Biochemist: The target is the PsbP C-terminal domain-containing protein from Winogradskyella flava: MNKLRTVLATIVLLIIVSCGESETQKTFSNDNYSIDYPGSWDFDDSGKFNTKFLIYSNAEILDGFRENINLTVQNLPVNTTLKQFEEATNQQLSQIPKSKIIKSNIIKRNGKDVFEIVWQGYVTNNDLKFKQHCYLEDNKAHIVTFTAKQDTYEKYEEKASEILNSFTLK

The starting antibody Fv, with heavy (HC) and light (LC) chains each numbered sequentially, is: VH: QVQLQQSGGGSVKPGGSLKLSCSASGFTFNKAFYSWVRQTPEKRLEWVASMYFGATLLYPDTVKGRFTISRDTVKNIVYLQMSSLRSEDTAMYYCVRDLKGLDYWGQGTTVTVSS VL: DVLLTQTPLSLPVSLGEQASISCRSSQSLLQGNENMNIEWYLQKPGQSPKLLIYKTSSRASGVPDRFSGSGSGTDFTLKISRVEAEDLGIYYCFQQGAFTATFGGGTKLEIK

This is the structural model for those sequences.
Amino acid sequence: MNKLRTVLATIVLLIIVSCGESETQKTFSNDNYSIDYPGSWDFDDSGKFNTKFLIYSNAEILDGFRENINLTVQNLPVNTTLKQFEEATNQQLSQIPKSKIIKSNIIKRNGKDVFEIVWQGYVTNNDLKFKQHCYLEDNKAHIVTFTAKQDTYEKYEEKASEILNSFTLK
Amino acid sequence: QVQLQQSGGGSVKPGGSLKLSCSASGFTFNKAFYSWVRQTPEKRLEWVASMYFGATLLYPDTVKGRFTISRDTVKNIVYLQMSSLRSEDTAMYYCVRDLKGLDYWGQGTTVTVSS
Amino acid sequence: DVLLTQTPLSLPVSLGEQASISCRSSQSLLQGNENMNIEWYLQKPGQSPKLLIYKTSSRASGVPDRFSGSGSGTDFTLKISRVEAEDLGIYYCFQQGAFTATFGGGTKLEIK
């Protein structure tokens, strides 16, 4: 390897590491739930699209789709099971153009059963990919959704999964 | 200081086209969302276009296929391209910033569609 | 599409009185999200509309605390505890769903 550059490369690496590690995590919390997200991402709880919150990626501001995580809460019929919810969800998604279910599972998180689904389709004139965690409790579904373009999903998937995995229904 | 300066209105015959412009300054252009809202002569407000997440374009059925919202991120301009105009499209058109609600409205641009 | 019906269409008041404006949504069934949010706008004569209330009850920056919003489900209300001359104009309610957005027909607040 060219060492020229050992001094310059070392200085650049230190600067890059320092800049990359200056990001802090933030927590949104209320009586019902909490979620952690990177401090460099934007948070909106103004009720836009009837969501409880929206978290937008700190992506290319000039021209990019902003990957996002949101929370919606749905009322469910009394005694709706997680399996029934999974079946209904899969049926709904089959009606979306170019839909493809990548993963559909019941997983455990903090001792609770959670419906996880990863799917993609053509939505609002975009090829999008979604990862959702659905928490059923008290005849409600708390649905945490990561949305990205299909071609950028993998770039954000690890960070988005950390955010989704931090969601706690109290 | 936030500004949304509008231009590009005017009179056209039915079936004609116009492109409205909205120049933004005083805030980070790419962090905001944008809508176009029109006000009819009867003073009704009607939403006609939105741009969210940089790429999500939404329209009511009344203008879908005829109106297109777009932006220029170098010049910080929001556009509304209108085609196949009808007399019912006669209105004052507002460019609107959408952050916590529609929190800043431009001065308005008049569009008149008549024979 | 969600229809928002405002009442009254015209509201004459004396300065210093309380005013109350209603907004009712046509959509009685939830579309998977029960928490419809209403925004309120005031258009003063010769001006563009300005945001007063978002998220049903949150006042926008610089809005006096004599304005309050409330409601849930299909019924929403804007109250002005003591009307001042600067409050005169047309009030609009607004909702934004996932795919469409709708304004109410407006309520003109005017002096008796």
């Amino acid at each position: 390897m060219n060492k020229l550059r050992t001094v310059l490369a070392t200085i650049v690496l230190l600067i890059i590491v320092s800049c990359g590690e200056s990001e802090t995590q933030k927590t949104f919390s209320n009586d019902n739930y909490s979620i952690d997200y990177p401090g460099s991402w934007d948070f909106d709880d103004s009720g836009k699209f009837n969501t409880k919150f929206l978290i937008y990626s700190n992506a290319e501001i000039l021209d990019g789709f902003r990957e996002n995580i949101n929370l919606t809460v749905q009322n469910l019929p009394v005694n709706t099971t997680l399996k029934q919810f999974e079946e209904a969800t899969n049926q709904q998604l089959s009606q979306i153009p170019k839909s493809k279910i990548i993963k559909s599972n019941i997983i455990k998180r903090n001792g609770k059963d959670v419906f996880e689904i990863v799917w993609q389709g053509y939505v609002t004139n975009n090829d999008l990919k979604f990862k959702q965690h659905c928490y059923l409790e008290d005849n409600k579904a708390h649905i945490v959704t990561f949305t990205a373009k299909q071609d950028t999903y993998e770039k954000y998937e690890e960070k988005a999964s950390e955010i989704l995995n931090s969601f706690t229904l109290k | 200081q936030v500004q949304l300066q509008q231009s590009g209105g005017g009179s056209v015959k039915p079936g004609g086209s116009l492109k409205l412009s909205c120049s933004a300054s005083g805030f980070t252009f790419n962090k905001a969302f944008y809508s176009w809202v029109r006000q009819t002569p009867e003073k009704r407000l009607e939403w006609v276009a939105s741009m969210y997440f940089g790429a999500t374009l939404l329209y009511p059925d009344t203008v879908k296929g005829r109106f297109t919202i777009s932006r220029d991120t170098v010049k910080n301009i929001v556009y509304l391209q209108m085609s196949s105009l009808r007399s019912e499209d006669t209105a004052m058109y507002y460019c609107v910033r959408d952050l916590k609600g529609l929190d800043y409205w431009g001065q308005g641009t008049t569009v008149t569609v008549s024979s | 599409d969600v229809l928002l019906t405002q009442t009254p269409l015209s509201l004459p008041v004396s300065l210093g009185e309380q005013a109350s404006i209603s907004c009712r949504s046509s959509q009685s069934l939830l579309q998977g999200n029960e928490n419809m949010n209403i925004e309120w706008y005031l258009q003063k004569p010769g001006q563009s509309p300005k945001l007063l209330i978002y998220k049903t009850s949150s006042r926008a920056s610089g809005v006096p605390d004599r304005f309050s919003g409330s409601g849930s489900g299909t019924d929403f209300t804007l109250k002005i505890s003591r009307v001042e001359a600067e409050d005169l104009g047309i009030y609009y309610c607004f909702q934004q769903g996932a795919f469409t957005a709708t304004f109410g027909g407006g309520t003109k607040l005017e002096i008796k």

Structural biologist: All the structures and binding outcomes here are computed predictions, not measurements.

Biochemist: Would the LC Q96F mutant bind less well than the starting design?

Structural biologist: No, it is predicted to bind about as well. In CDR-L3, glutamine and phenylalanine both rest against target F49, so an aromatic partner seems to add little here. The starting design remains the reference, our best so far.

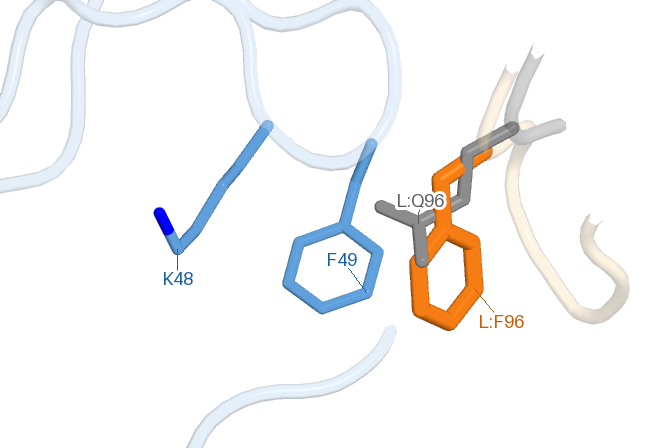
LC Q96F beside target K48 and F49, with the old side chain gray, the new one orange and target residues blue. Only one of the repeated predictions is pictured each time, with dashes for its possible hydrogen bonds; only those that persist from model to model count as bonds in the text.

Biochemist: After LC Q96T, does the antibody bind more or less avidly?

Structural biologist: Apparently neither; predicted binding is unchanged. The shorter threonine only grazes target F49 and N50. Either the glutamine's packing matters little, or gains elsewhere, including a salt bridge from LC E34 to target K52, offset its loss.

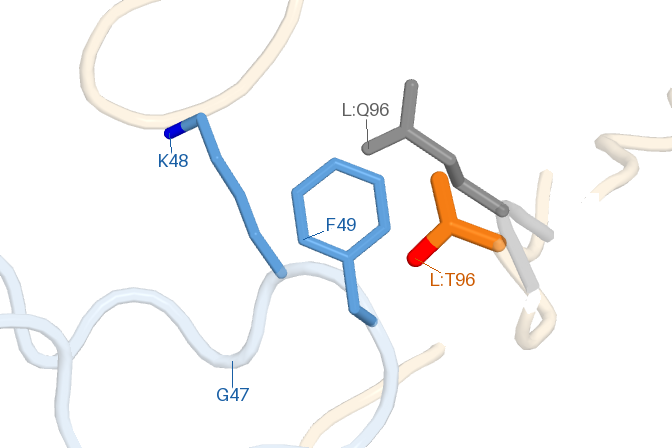
LC Q96T with target G47, K48 and F49.

Biochemist: What happens to binding with HC G101D?

Structural biologist: It is predicted to fall. Like glycine, aspartate at this CDR-H3 position hardly reaches target K48, so no salt bridge forms. The antibody shifts, losing HC F33's packing on that lysine and hydrogen bonds to target K48 and G47. The loop may need glycine's small size or flexibility.

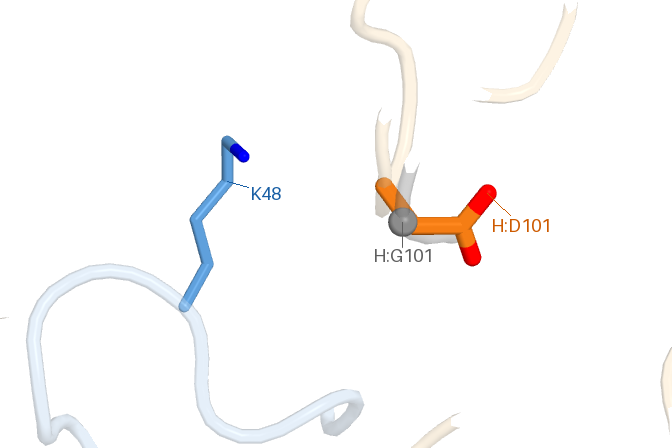
HC G101D near target K48.

Biochemist: Would HC T56I count as affinity-maturing?

Structural biologist: Yes, it is predicted to mature affinity. This CDR-H2 threonine only skims target F65, T124 and N126, whereas isoleucine settles against F65 and T124. A larger, nonpolar side chain probably suits the phenyl ring better. Elsewhere, HC K31 and R71 gain hydrogen bonds to target R66 and G64, and HC K100 pairs with target D45. This mutant becomes the reference.

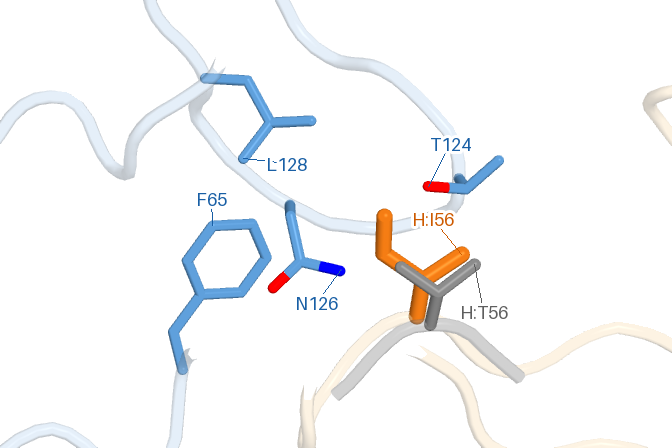
HC T56I with target F65, T124, N126 and L128.

Biochemist: Would a mutant combining HC G54Y and HC I56L bind less well than that reference?

Structural biologist: Yes, far less well in the prediction. Where glycine only brushes target G64, tyrosine presses against it and makes a backbone hydrogen bond. Leucine keeps target T124 but trades F65 for F49, while HC F53 and LC Q96 lose their hold on F49. CDR-H2 may be rearranging unfavorably, but neither substitution can be blamed individually.

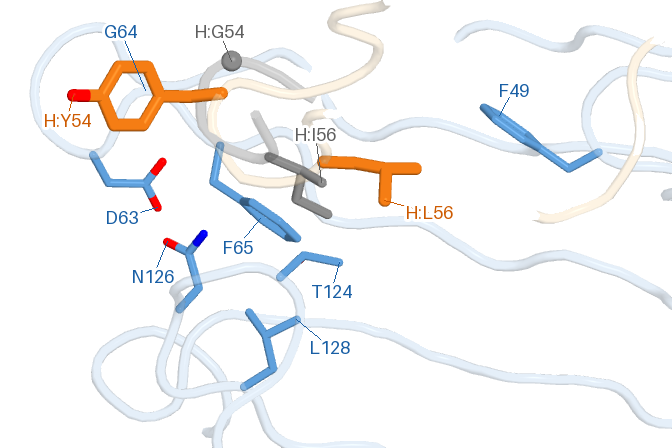
HC G54Y and I56L with target F49, G64, F65 and T124.

Biochemist: With HC F33Y, is binding more or less avid?

Structural biologist: Less avid, the model suggests. Both rings at this CDR-H1 position lie against target K48 and Y56, but the hydrogen bonds to target R66 and G64 and the salt bridge to D45, all gained with HC T56I, disappear. The added hydroxyl may nudge the fit, though the local contacts don't show how.

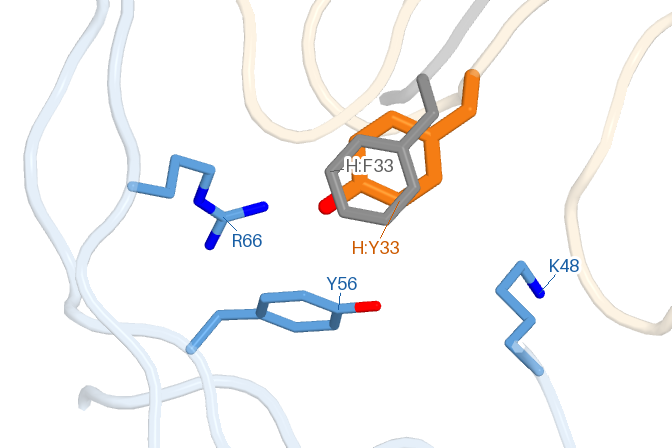
HC F33Y with target K48, Y56 and R66.

Biochemist: What happens to binding in the HC F33T mutant?

Structural biologist: It is expected to drop sharply. Threonine keeps no stable contact with the target. It is probably too short to replace a ring that covers both target K48 and Y56.

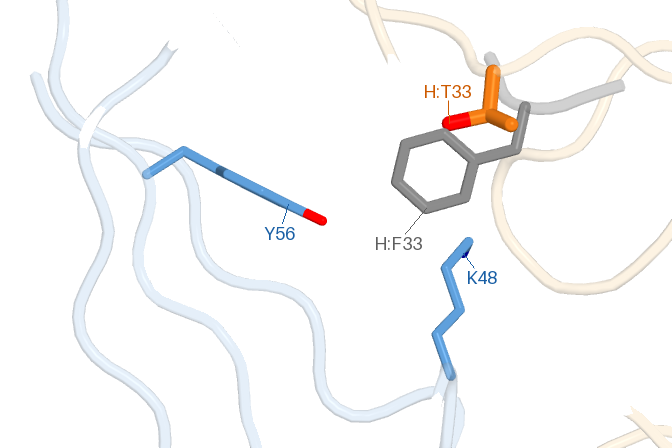
HC F33T with target K48 and Y56.

Biochemist: Is LC Q96R an affinity-maturing substitution?

Structural biologist: No, it erodes predicted affinity. Instead of packing against target F49, arginine lies against target K48, bringing positive charges together. Repulsion would explain why this position accepts uncharged phenylalanine and threonine but not arginine.

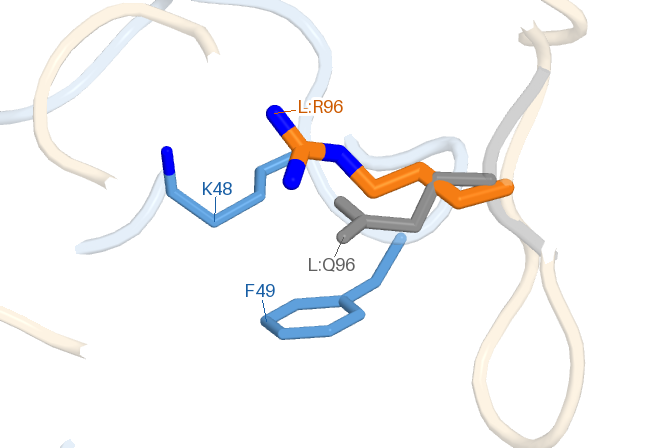
LC Q96R with target K48 and F49.

Biochemist: Would HC A55E bind less well than the reference?

Structural biologist: No, it is predicted to bind better. Alanine here in CDR-H2 offers just a backbone hydrogen bond to target N126. Glutamate keeps that, lies along target G64 and F65, and forms a salt bridge with target K149. Its length and charge both plausibly help. The reference now carries HC T56I and A55E.

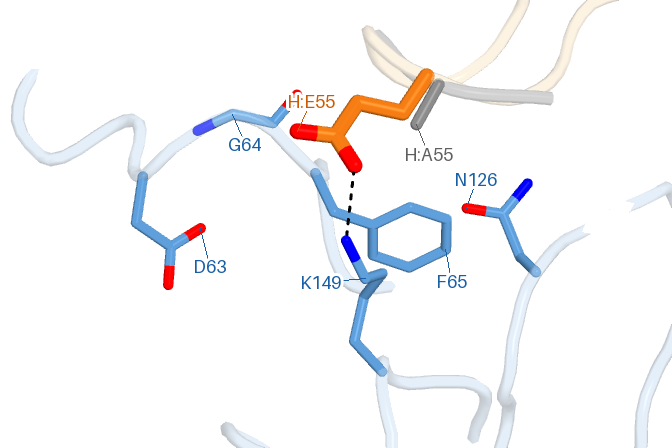
HC A55E with target G64, F65, N126 and K149.

Biochemist: After HC E55F, does it bind more or less avidly?

Structural biologist: Much less avidly, by the prediction. Phenylalanine keeps the backbone hydrogen bond and touches target F65, N126, L128 and K149, but cannot form the salt bridge. Neighboring HC I56 also comes away from target F65 and N126. The ring seems to sacrifice a charge pair and disturb its neighbor.

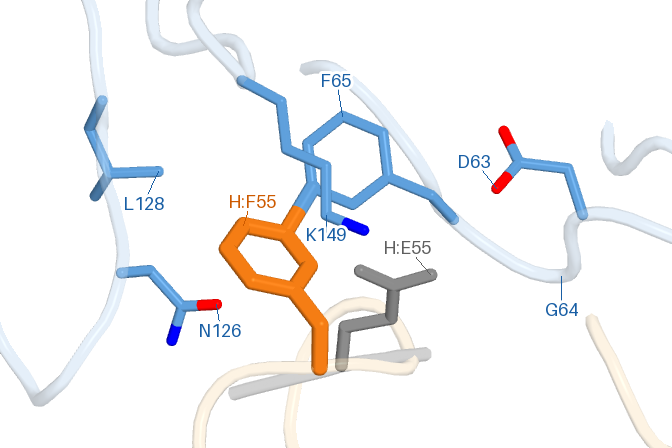
HC E55F with target F65, N126, L128 and K149.

Biochemist: What happens when HC K100L is combined with LC N37K?

Structural biologist: Predicted binding falls steeply. In CDR-H3, leucine swaps the lysine's contact with target S46 for one with D44, placing a nonpolar group by an acid. In CDR-L1, asparagine's hydrogen bonds to target G47 and N50 give way to a lysine that bonds to the D45 backbone and leans on G47. Either substitution, or both, could spoil the fit around this target loop.

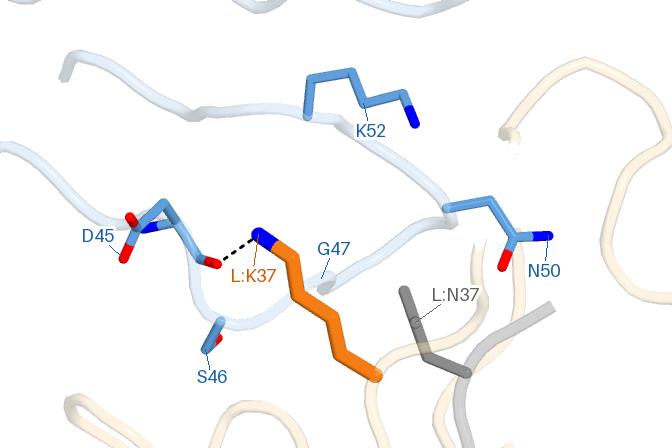
LC N37K with target D45, S46, G47 and N50.

Biochemist: Would you call HC F33L affinity-maturing?

Structural biologist: No, the modelled affinity declines. Leucine still meets target K48 and picks up F49, but loses Y56. Nonpolar bulk seems a partial substitute for the ring. With tyrosine and threonine also falling short, phenylalanine looks best matched in size and chemistry.

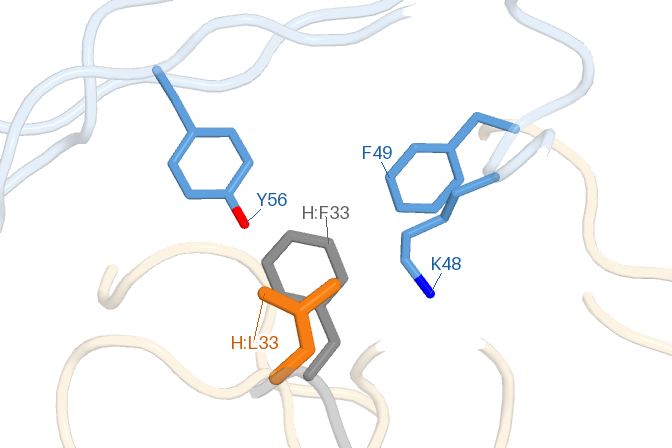
HC F33L with target K48, F49 and Y56.

Biochemist: Would the HC E55K mutant bind less well than the reference?

Structural biologist: Yes, it is expected to bind less well. Lysine retains target F65 and the backbone hydrogen bond to N126, but loses the G64 contact and the K149 salt bridge. Alanine, phenylalanine and lysine all trail glutamate, which suggests its negative charge matters.

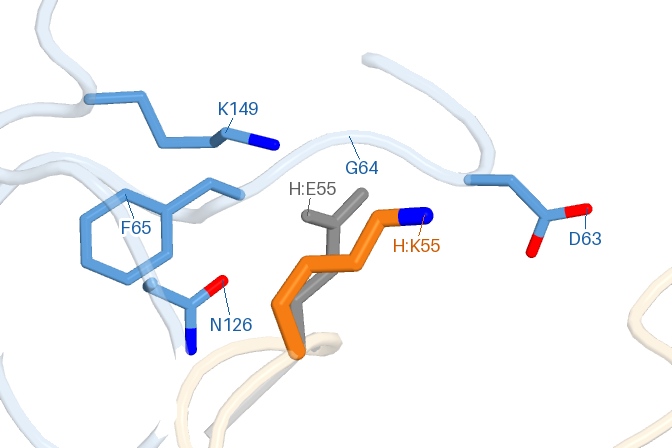
HC E55K with target G64, F65, N126 and K149.

Biochemist: With HC Y52V and LC N35P together, is binding more or less avid?

Structural biologist: More avid, according to the model. Valine in CDR-H2 preserves tyrosine's contact with target F49, and HC F33 now reaches F49 too. Proline in CDR-L1 gives up asparagine's hydrogen bond and packing with target K52 and makes no lasting contact. Valine might free space and proline might stiffen its loop, but the contacts don't clearly explain the gain, and neither substitution is tested alone. Both join the reference.

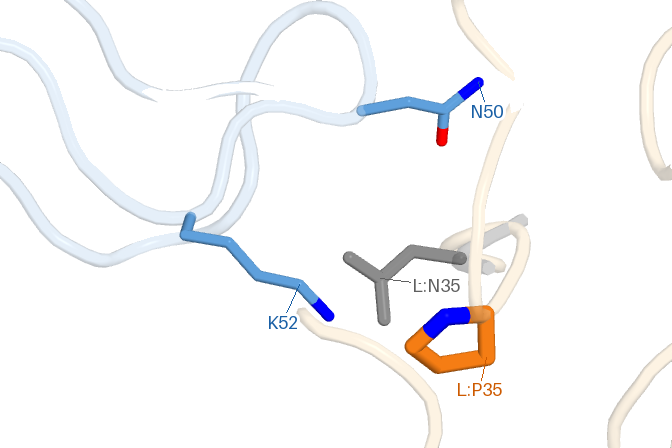
LC N35P with target N50 and K52.

Biochemist: What does LC G32Y do to binding?

Structural biologist: Predicted binding stays put. This CDR-L1 glycine lightly touches target V73, Q74 and N75. Tyrosine forms a hydrogen bond with N75, but between backbones, so the ring itself appears to contribute little. The reference keeps glycine.

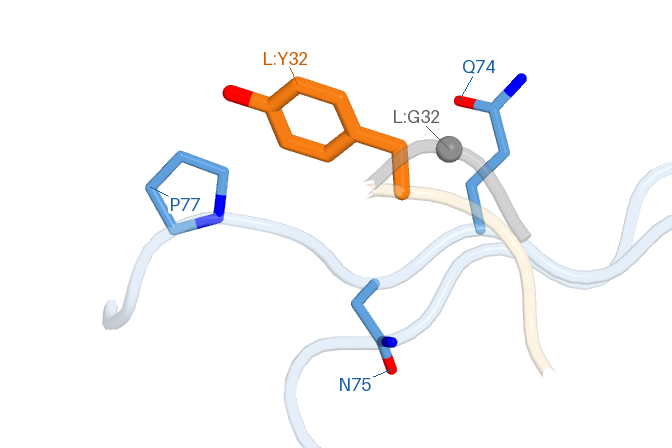
LC G32Y with target Q74, N75 and P77.

Biochemist: Does HC L58I mature affinity?

Structural biologist: No, computed affinity stays flat. Neither residue at this CDR-H2 position makes a persistent contact with the target, so exchanging such similar side chains probably changes little. Leucine stays.

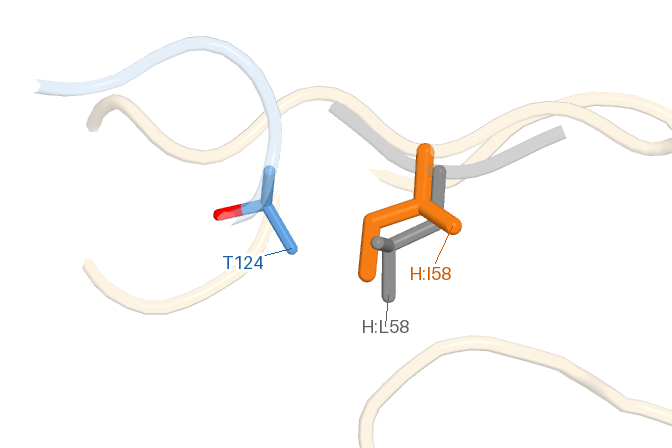
HC L58I near target T124.

Biochemist: Would HC F53L bind less well than the reference?

Structural biologist: Yes, weaker binding is predicted. This CDR-H2 phenylalanine nestles among target F49, L54, Y56, F65 and N68. Leucine keeps Y56, F65 and the backbone hydrogen bond with target R66, and adds packing on R66, but loses F49, L54 and N68. The broad ring seems necessary to fill this largely aromatic site.

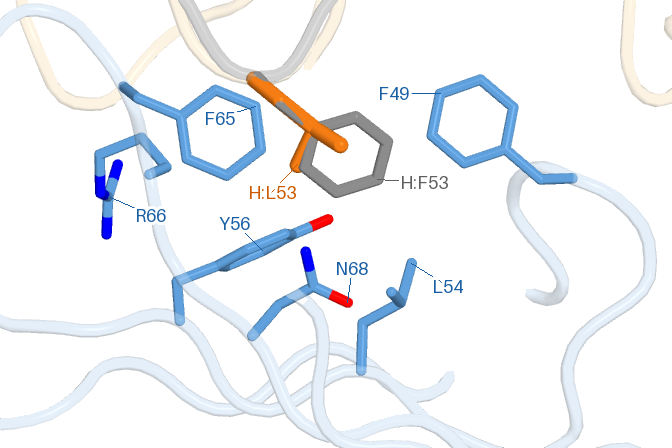
HC F53L with target F49, L54, Y56, F65, R66 and N68.

Biochemist: Which design comes out best overall?

Structural biologist: The one carrying HC Y52V, A55E and T56I with LC N35P. It is predicted to bind far better than the starting design, with a confidently modelled interface. Its sequence is: VH: QVQLQQSGGGSVKPGGSLKLSCSASGFTFNKAFYSWVRQTPEKRLEWVASMVFGEILLYPDTVKGRFTISRDTVKNIVYLQMSSLRSEDTAMYYCVRDLKGLDYWGQGTTVTVSS VL: DVLLTQTPLSLPVSLGEQASISCRSSQSLLQGNEPMNIEWYLQKPGQSPKLLIYKTSSRASGVPDRFSGSGSGTDFTLKISRVEAEDLGIYYCFQQGAFTATFGGGTKLEIK

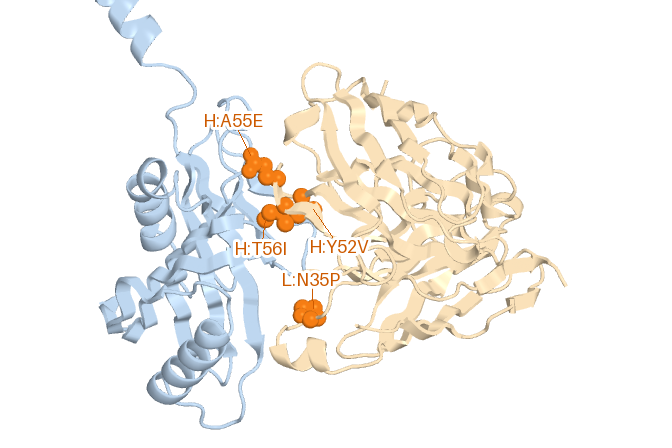
The final complex, with the target pale blue, the antibody pale orange and side chains that differ from the start as orange spheres.

Biochemist: So what does this target want from a binder?

Structural biologist: The predictions favor phenylalanines at HC 33 and 53, covering the patch around target K48, F49, Y56 and F65. Beside them, they favor isoleucine at HC 56 against target F65 and T124, and glutamate at HC 55 to pair with target K149. Valine at HC 52 and proline at LC 35 are supported only together.

The modelled interface also keeps salt bridges from HC K31 to target D42 and from HC D98 to target K48, though neither is probed by substitution. LC 32 and HC 58 accept the replacements tried, and LC 96 accepts the uncharged ones.

The predictions argue against arginine at LC 96 near target K48, lysine or phenylalanine at HC 55, aspartate for HC G101, and shrinking either central phenylalanine or adding a hydroxyl to HC F33. They also disfavor the pairs HC G54Y with I56L and HC K100L with LC N37K. A new contact seems to pay off only when the surrounding fit survives.